Q: Which surface of the target does this binder cover? The target is an acetyltransferase of the histone acetyltransferase HPA2 family, and the design is a 74-residue minibinder.

Target: MEFRVAEYADFQSVAQLHAESWQTAYKGIMRQSYLDETVLEDKQLIWQTRLLNPPFSQHVLVAEEDGKLLGFICLFGNHNVDYGTIIDNLHVTPEAQRRGIAKQLIIQAVKWAEKFYPDNGVFLEVLADNANAIKFYEALGGNRELKQRMESPCGKYLDEYLYTWKRPAELSEGCNVLA

Starting binder: KKSLAELLREAFESIDDPELFKERTKKLAKAVKERLPSKSAQEFADKLLSLVDMGDEGREKFLDVVADYTHSPH

Co-folded model of the target and the binder:
Amino acid sequence: MEFRVAEYADFQSVAQLHAESWQTAYKGIMRQSYLDETVLEDKQLIWQTRLLNPPFSQHVLVAEEDGKLLGFICLFGNHNVDYGTIIDNLHVTPEAQRRGIAKQLIIQAVKWAEKFYPDNGVFLEVLADNANAIKFYEALGGNRELKQRMESPCGKYLDEYLYTWKRPAELSEGCNVLA
Amino acid sequence: KKSLAELLREAFESIDDPELFKERTKKLAKAVKERLPSKSAQEFADKLLSLVDMGDEGREKFLDVVADYTHSPH
């Protein structure tokens, strides 16, 4: 198992994992035609753009084993004046979920956030209908700050919660606490 | 038909050829508007089109516009 910064050549595999995660997690929540016909090309473009000319505030880590992508995490530092650094995406394969790879990706990403954005908090957005993600982030000590409505890429308006940690260290401490 | 990834690559590769860059950037923007319904994708396509009319400055700004198309939460 290796953790490394994503490179341009990774954009297709990251997009594939991102799209497959959405096809599973958002079945019944997002429009099926978007999930079936559009999400892969949508994620291929976004990951190509992210990795072609990454800004200094962007941090993308991949977890890889034997040439196989098992997960990734994407952060943008100082993304919101009130809530700080965003975790924009965190996705792992089904087999990686049983191995704690999501928590390990968070721990590594928080080291970057502590180094470059130490005075920022960390936050993320979770769809209100994504019960598993809500459970996961609440178990990590995330505070539900507010509920907001978003226009999703599929064209539906969906509700989401904003989850916050006041400092990056609070999130990594949550990852190290056994339930 | 070409993927959006191929269209982006082709536009970037033409950055030193003003007429080819203009043509390929318009083609990319049109394909984005047609295939991706989200507001952010529509705004990205509009930003790409604005570069076409800026001459040399637009070509210099292409990577900045691409870098701005990064928000895809969840």

A: It covers a helical face running from target Glu41 and Asp42, past hydrophobic Leu45 and Ile46, to Thr49, Arg50 and Leu52. The binder's tail reaches the strands around target Asp88, and one of its loops lies by target Pro153. All structures and gains or losses in binding here are computed, and none is confirmed by measurement. Each variant is built on and compared with the incumbent, the best design so far.

Q: What happens when binder Leu63 goes to Pro and Thr70 to Phe?

A: This variant is expected to be a weaker binder. Both sites are in helix 4. Pro63 gives up leucine's contacts with target Leu52 and Asn53, while Phe70 trades packing against target Arg50 and Phe76 for Leu45, Ile46 and Thr49, and the binder shifts. Either proline's backbone constraint or the ring's bulk could be responsible.

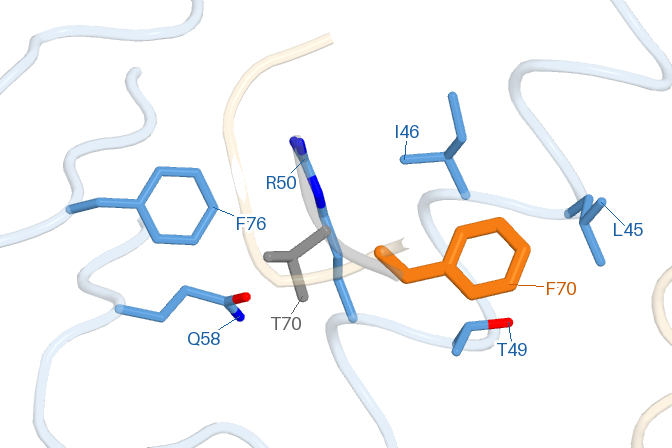
Thr70 to Phe, with the old side chain gray, the new one orange, and target residues including Ile46, Thr49 and Arg50 blue. Throughout, dashed lines are the polar contacts of just the one model drawn; the text follows the consensus of the predictions, so the two can differ.

Q: And Pro37 to Tyr, in a loop?

A: Predicted binding is essentially unchanged, so the incumbent stays. Proline only grazes target Pro153, and tyrosine finds no lasting partner.

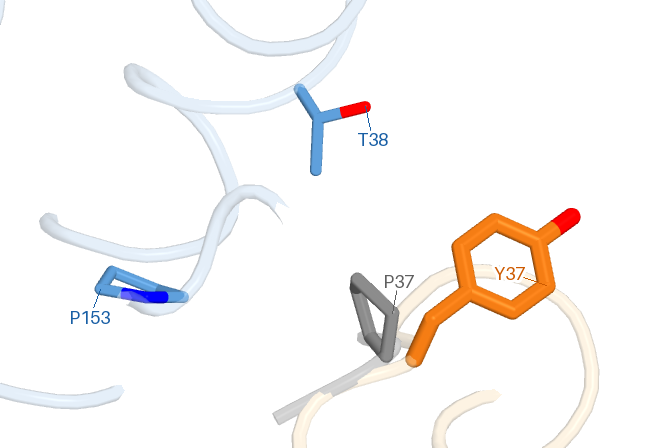
Pro37 to Tyr near target Thr38 and Pro153.

Q: What does His71 to Lys do in helix 4?

A: It is predicted to destabilize the complex. Histidine hydrogen-bonds to target Asp88, whereas lysine rests against target Pro55. Binder Ser72 also loses target Lys43 and Ile46, so the cost may lie partly in a rearranged tail.

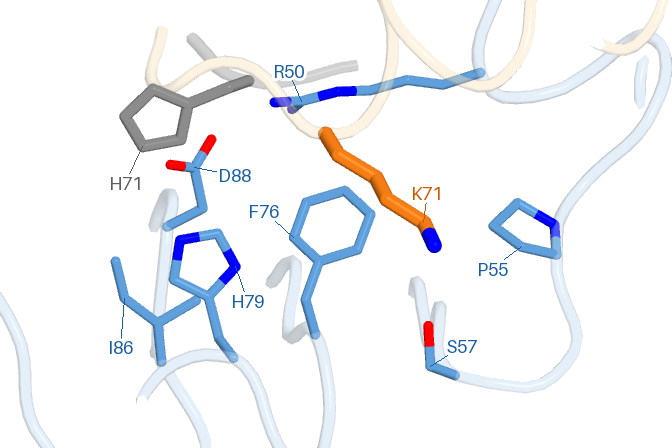
His71 to Lys with target Pro55, Phe76 and Asp88.

Q: How about the loop mutation Leu36 to Phe?

A: A much weaker binder is expected. Leucine sits against target Asp42, and the ring reaches Thr38 and Glu41 as well. However, binder Tyr69 and His71 lose their hydrogen bonds to the target, suggesting that extra bulk here disturbs the fit elsewhere.

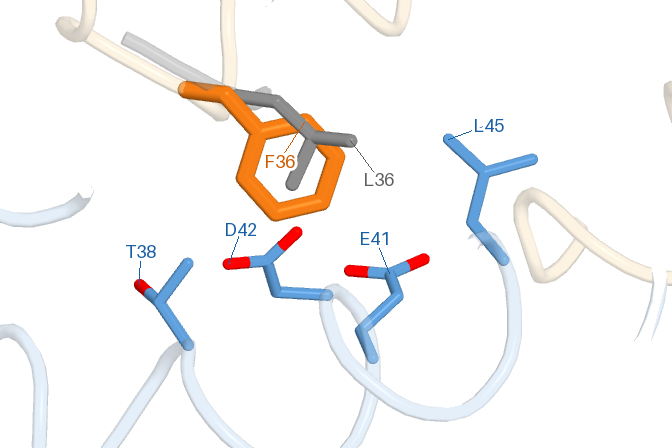
Leu36 to Phe beside target Thr38, Glu41 and Asp42.

Q: Suppose Arg35 to Ser is paired with Leu63 to Lys?

A: The pair is predicted to destabilize the complex. Serine in helix 2 cannot replace arginine's salt bridge to target Glu41, and Lys63 loses touch with target Leu52 and Asn53. The effects of these losses cannot be separated.

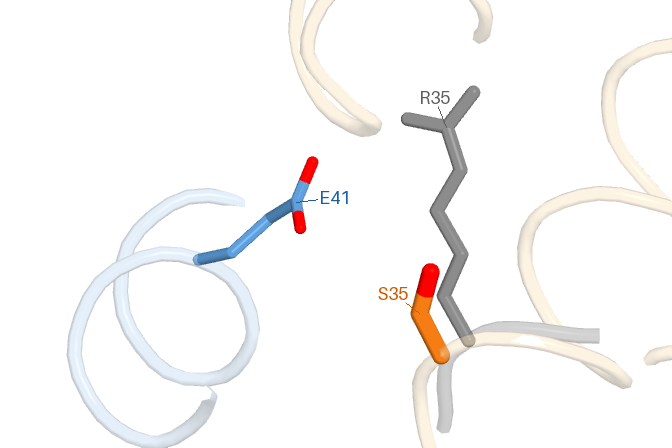
Arg35 to Ser opposite target Glu41.

Q: What about Leu4 to Phe with Tyr69 to Arg?

A: That is expected to be a weaker binder. Phe4, in helix 1, still meets target Glu41 and Leu45 but loses a backbone hydrogen bond. In helix 4, Tyr69 covers target Leu45 and Ile46, while arginine only skims the surface. A flexible, charged side chain probably suits that hydrophobic patch poorly.

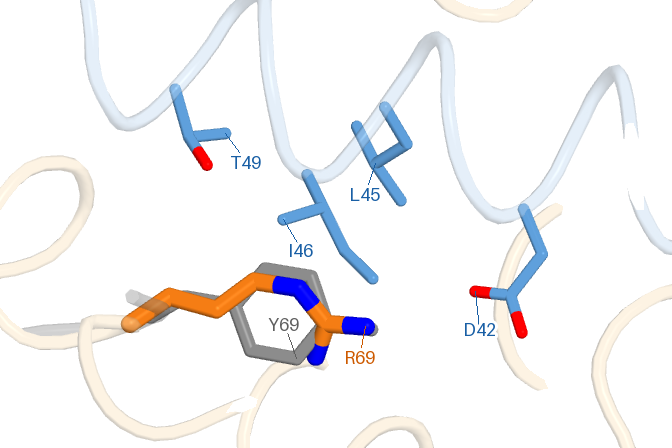
Tyr69 to Arg with target Asp42, Leu45, Ile46 and Thr49.

Q: And Phe44 to Tyr with Tyr69 to Asn?

A: These mutations are predicted to destabilize the complex greatly. Binder position 44, in helix 3, makes only marginal contact either way. The short, polar Asn69 loses the ring's packing against target Leu45 and Ile46, which seems the likelier cause, though it is not isolated.

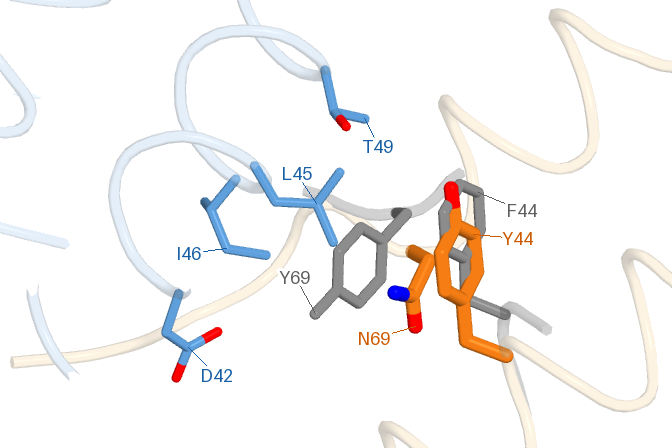
Tyr69 to Asn and Phe44 to Tyr around target Leu45, Ile46 and Thr49.

Q: How does Thr70 to Ser fare?

A: It is expected to be a stronger binder and becomes the incumbent. Serine keeps the backbone hydrogen bond to target Arg50 and lies against Thr49 and Arg50. It leaves target Phe76, which binder His71 now contacts along with target Pro55. Removing a methyl group may let this end of the helix settle more comfortably, although some contacts elsewhere disappear.

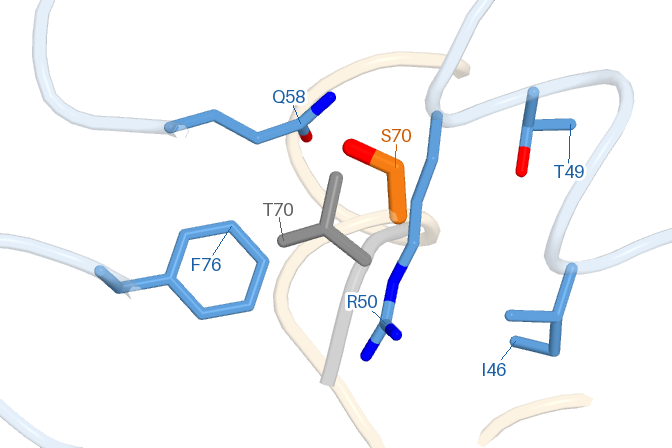
Thr70 to Ser among target Thr49, Arg50 and Phe76.

Q: With Ser70 in place, what do Pro37 to Asn and Val66 to His do?

A: They are predicted to destabilize the complex severely. Position 37 stays peripheral, while His66 in helix 4 keeps valine's contact with target Thr49 and adds Pro55. The binder moves, and its Arg35 loses the salt bridge to target Glu41. Histidine may be too large here, though losing the loop proline could also matter.

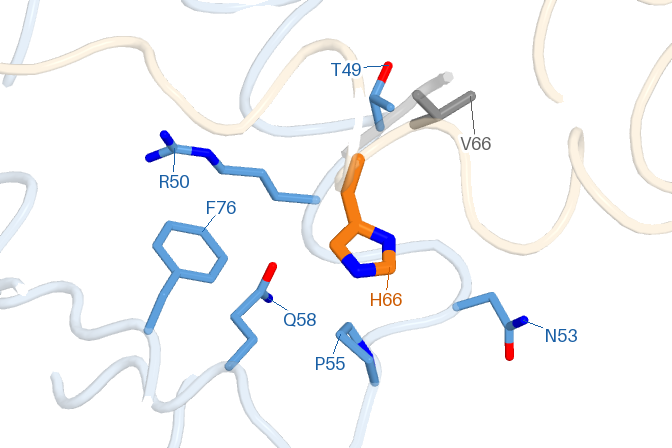
Val66 to His near target Thr49 and Pro55, with the old binder overlaid on the new pose.

Q: What about Leu36 to Arg?

A: This is expected to be a far weaker binder. Leucine contacts target Asp42 and Leu45 in the incumbent. Arginine forms salt bridges with target Glu41 and Asp42, but leaves Leu45, and binder Arg35 loses its own bridge. The new charge pairs apparently cannot make up for leucine's fit.

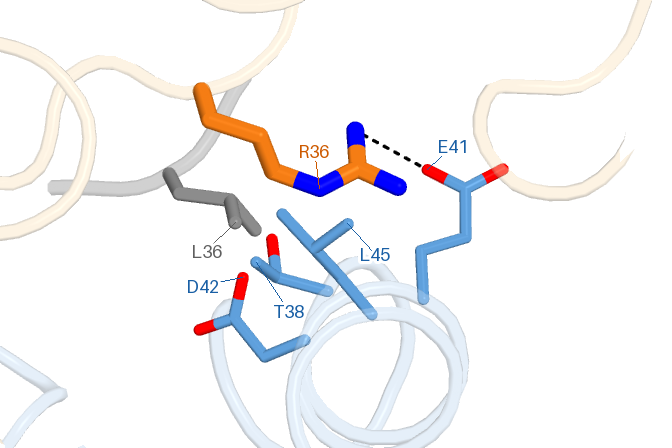
Leu36 to Arg facing target Glu41, Asp42 and Leu45.

Q: What comes of Leu8 to Gln together with His71 to Arg?

A: The combination is predicted to stabilize the complex, and both mutations join the incumbent. In helix 1, Leu8 simply touches target Gln48. Glutamine lies against target Leu45 and hydrogen-bonds to its backbone, as well as to Gln48 and Thr49. Arg71 retains target Phe76 but not Pro55. An amide that both donates and accepts hydrogen bonds plausibly suits this partly polar site, but neither mutation can be credited alone.

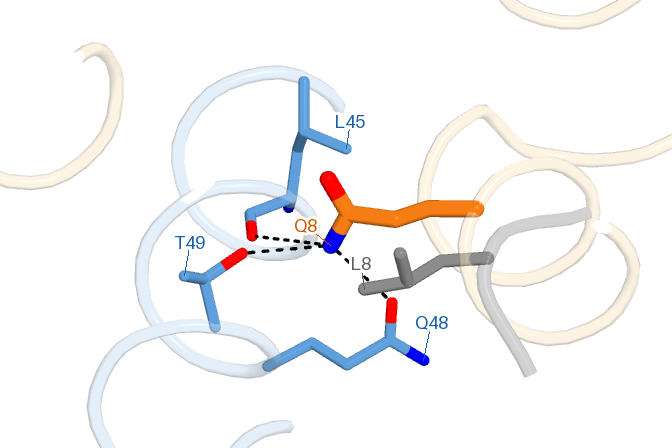
Leu8 to Gln alongside target Leu45, Gln48 and Thr49.

Q: And Ser3 to Met with Ser70 to Leu?

A: A much weaker binder is predicted. Met3, near the binder's N-terminus, makes fuller contact with target Glu41. Leu70 adds target Leu45 to serine's contacts, while binder Tyr69 loses its hold on target Asp42, Leu45 and Ile46. Leucine may crowd out its neighbor, consistent with the Phe70 variant's result.

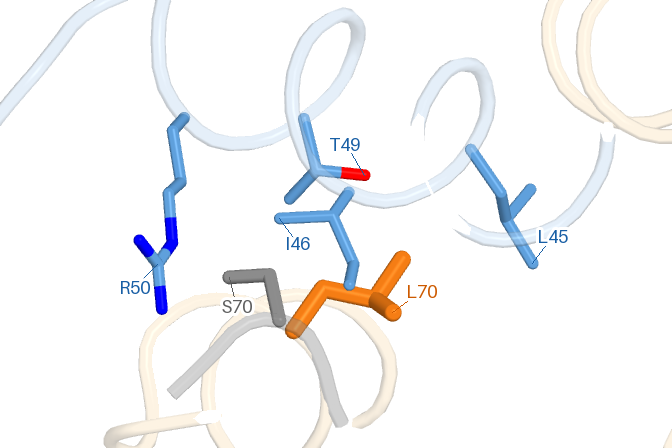
Ser70 to Leu against target Leu45, Ile46, Thr49 and Arg50.

Q: What is the effect of Val66 to Pro?

A: It is predicted to destabilize the complex sharply. Proline still touches target Thr49, but the binder repositions, its Ser70 losing target Thr49 and its Arg71 losing target Phe76. Proline lacks the backbone hydrogen that helical bonding needs, so it probably distorts helix 4.

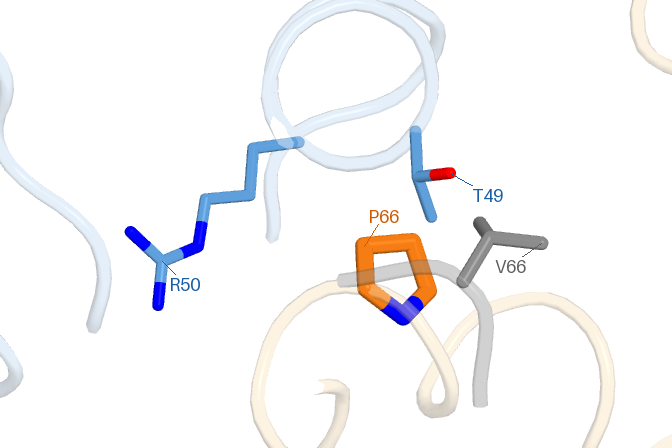
Val66 to Pro by target Thr49 and Arg50, with the old binder superimposed on the new pose.

Q: How about Ser40 to Lys with Pro73 to Phe?

A: This variant is expected to be a stronger binder and takes over as incumbent. Position 40, in helix 3, keeps its backbone hydrogen bond to target Glu151. In the tail, proline only brushes target Met150 and Pro153, whereas phenylalanine lies across Glu151, Ser152 and Pro153. Binder His74 also changes partners, gaining contact with target Ile86 and a hydrogen bond to Asp88. The ring's broad surface may help, as may lysine's charge near a glutamate.

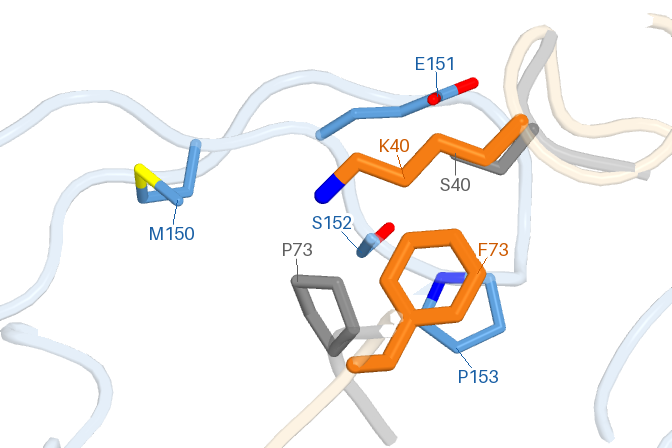
Pro73 to Phe and Ser40 to Lys around target Met150, Glu151, Ser152 and Pro153.

Q: What do Ala5 to Ser and Arg71 to Tyr change?

A: The complex is predicted to be about as stable, so neither is kept. Ser5, in helix 1, preserves alanine's contact with target Gln44 and backbone hydrogen bond to Gln48, adding some packing there. Tyr71 meets target Phe76 as arginine does.

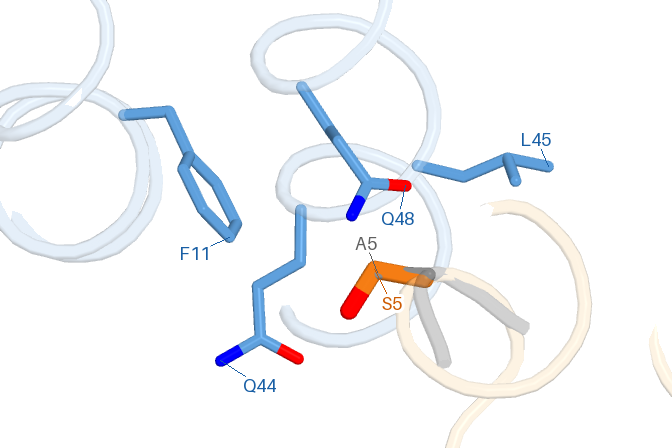
Ala5 to Ser near target Gln44 and Gln48.

Q: And Arg9 to Ile with Tyr69 to Thr?

A: The result is expected to be a far weaker binder. Ile9, in helix 1, sits more firmly against target Gln48, but Thr69 loses tyrosine's hydrogen bond to target Asp42 and its packing against Leu45 and Ile46. Binder Ala5 and Gln8 lose hydrogen bonding too, so both mutations may contribute.

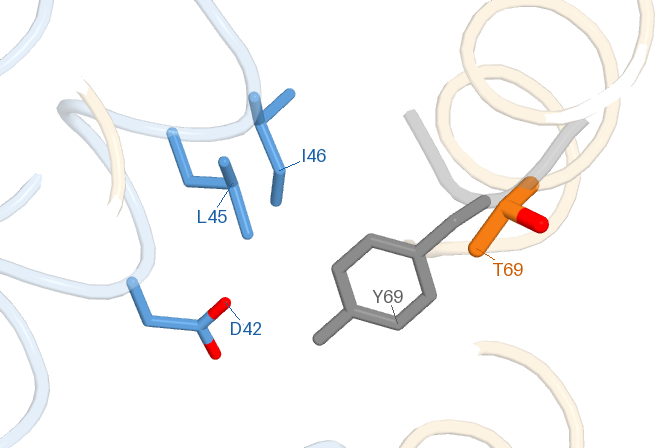
Tyr69 to Thr with target Asp42, Leu45 and Ile46.

Q: What does Ser3 to Lys do?

A: It is expected to bind about equally well, and the incumbent stands. Lysine leans on target Glu41, which serine scarcely reaches, but the opposite charges form no salt bridge.

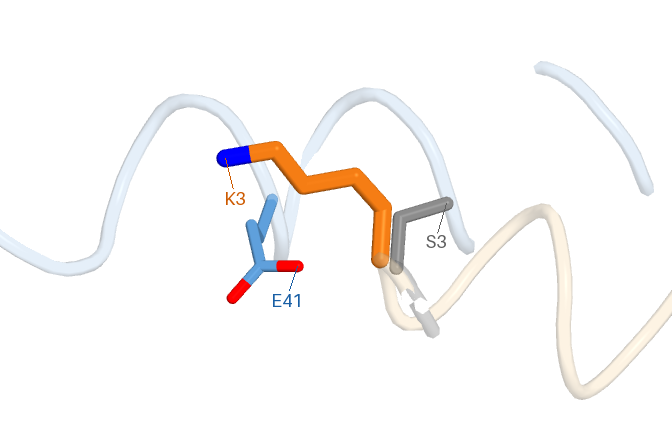
Ser3 to Lys beside target Glu41.

Q: What about Arg35 to Thr with Phe73 to His?

A: Predicted stability hardly moves, so neither is adopted. Thr35 forfeits the salt bridge to target Glu41. His73 keeps target Pro153 but exchanges Glu151 and Ser152 for Asp42 and Ile46, hydrogen-bonding to Asp42 and, through its backbone, Arg50. A gain may offset a loss, or both may be minor.

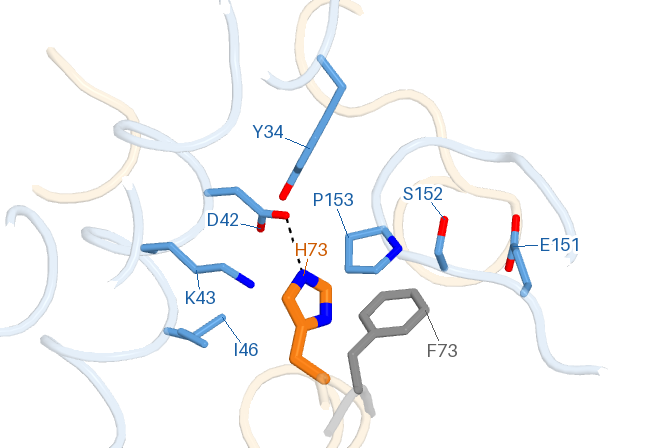
Phe73 to His among target Asp42, Ile46 and Pro153.

Q: Which design comes out best overall?

A: The one carrying Leu8 to Gln, Ser40 to Lys, Thr70 to Ser, His71 to Arg and Pro73 to Phe. It is expected to be a much stronger binder than the start, and its interface is modelled with confidence.

Its sequence is: KKSLAELQREAFESIDDPELFKERTKKLAKAVKERLPSKKAQEFADKLLSLVDMGDEGREKFLDVVADYSRSFH

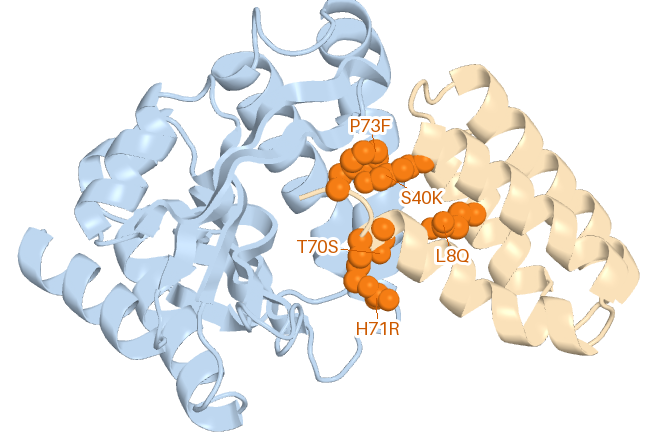
The whole final complex, with the target pale blue, the binder pale orange and side chains that differ from the start as orange spheres.

Q: So what does this target want from a binder?

A: The predictions favor a close fit along the target helix, with binder Tyr69 covering target Leu45 and Ile46 and hydrogen-bonding to Asp42. Every variant replacing that tyrosine fares worse, although each carries another mutation. They also favor a small serine at binder position 70, valine at 66 and leucine at 36.

With less certainty, since the mutations arrive in pairs, they favor a hydrogen-bonding glutamine at binder position 8, facing target Gln48 and Thr49, and a flat ring at 73 beside target Pro153. Binder position 71 appears to accept arginine or tyrosine against target Phe76, but fares poorly with lysine, while positions 3 and 37 each tolerate a substitution without benefit.

The predictions disfavor proline in helix 4 and larger side chains at binder positions 36, 66 and 70. New contacts there, even salt bridges, come with the loss of others that appear to suit this surface better.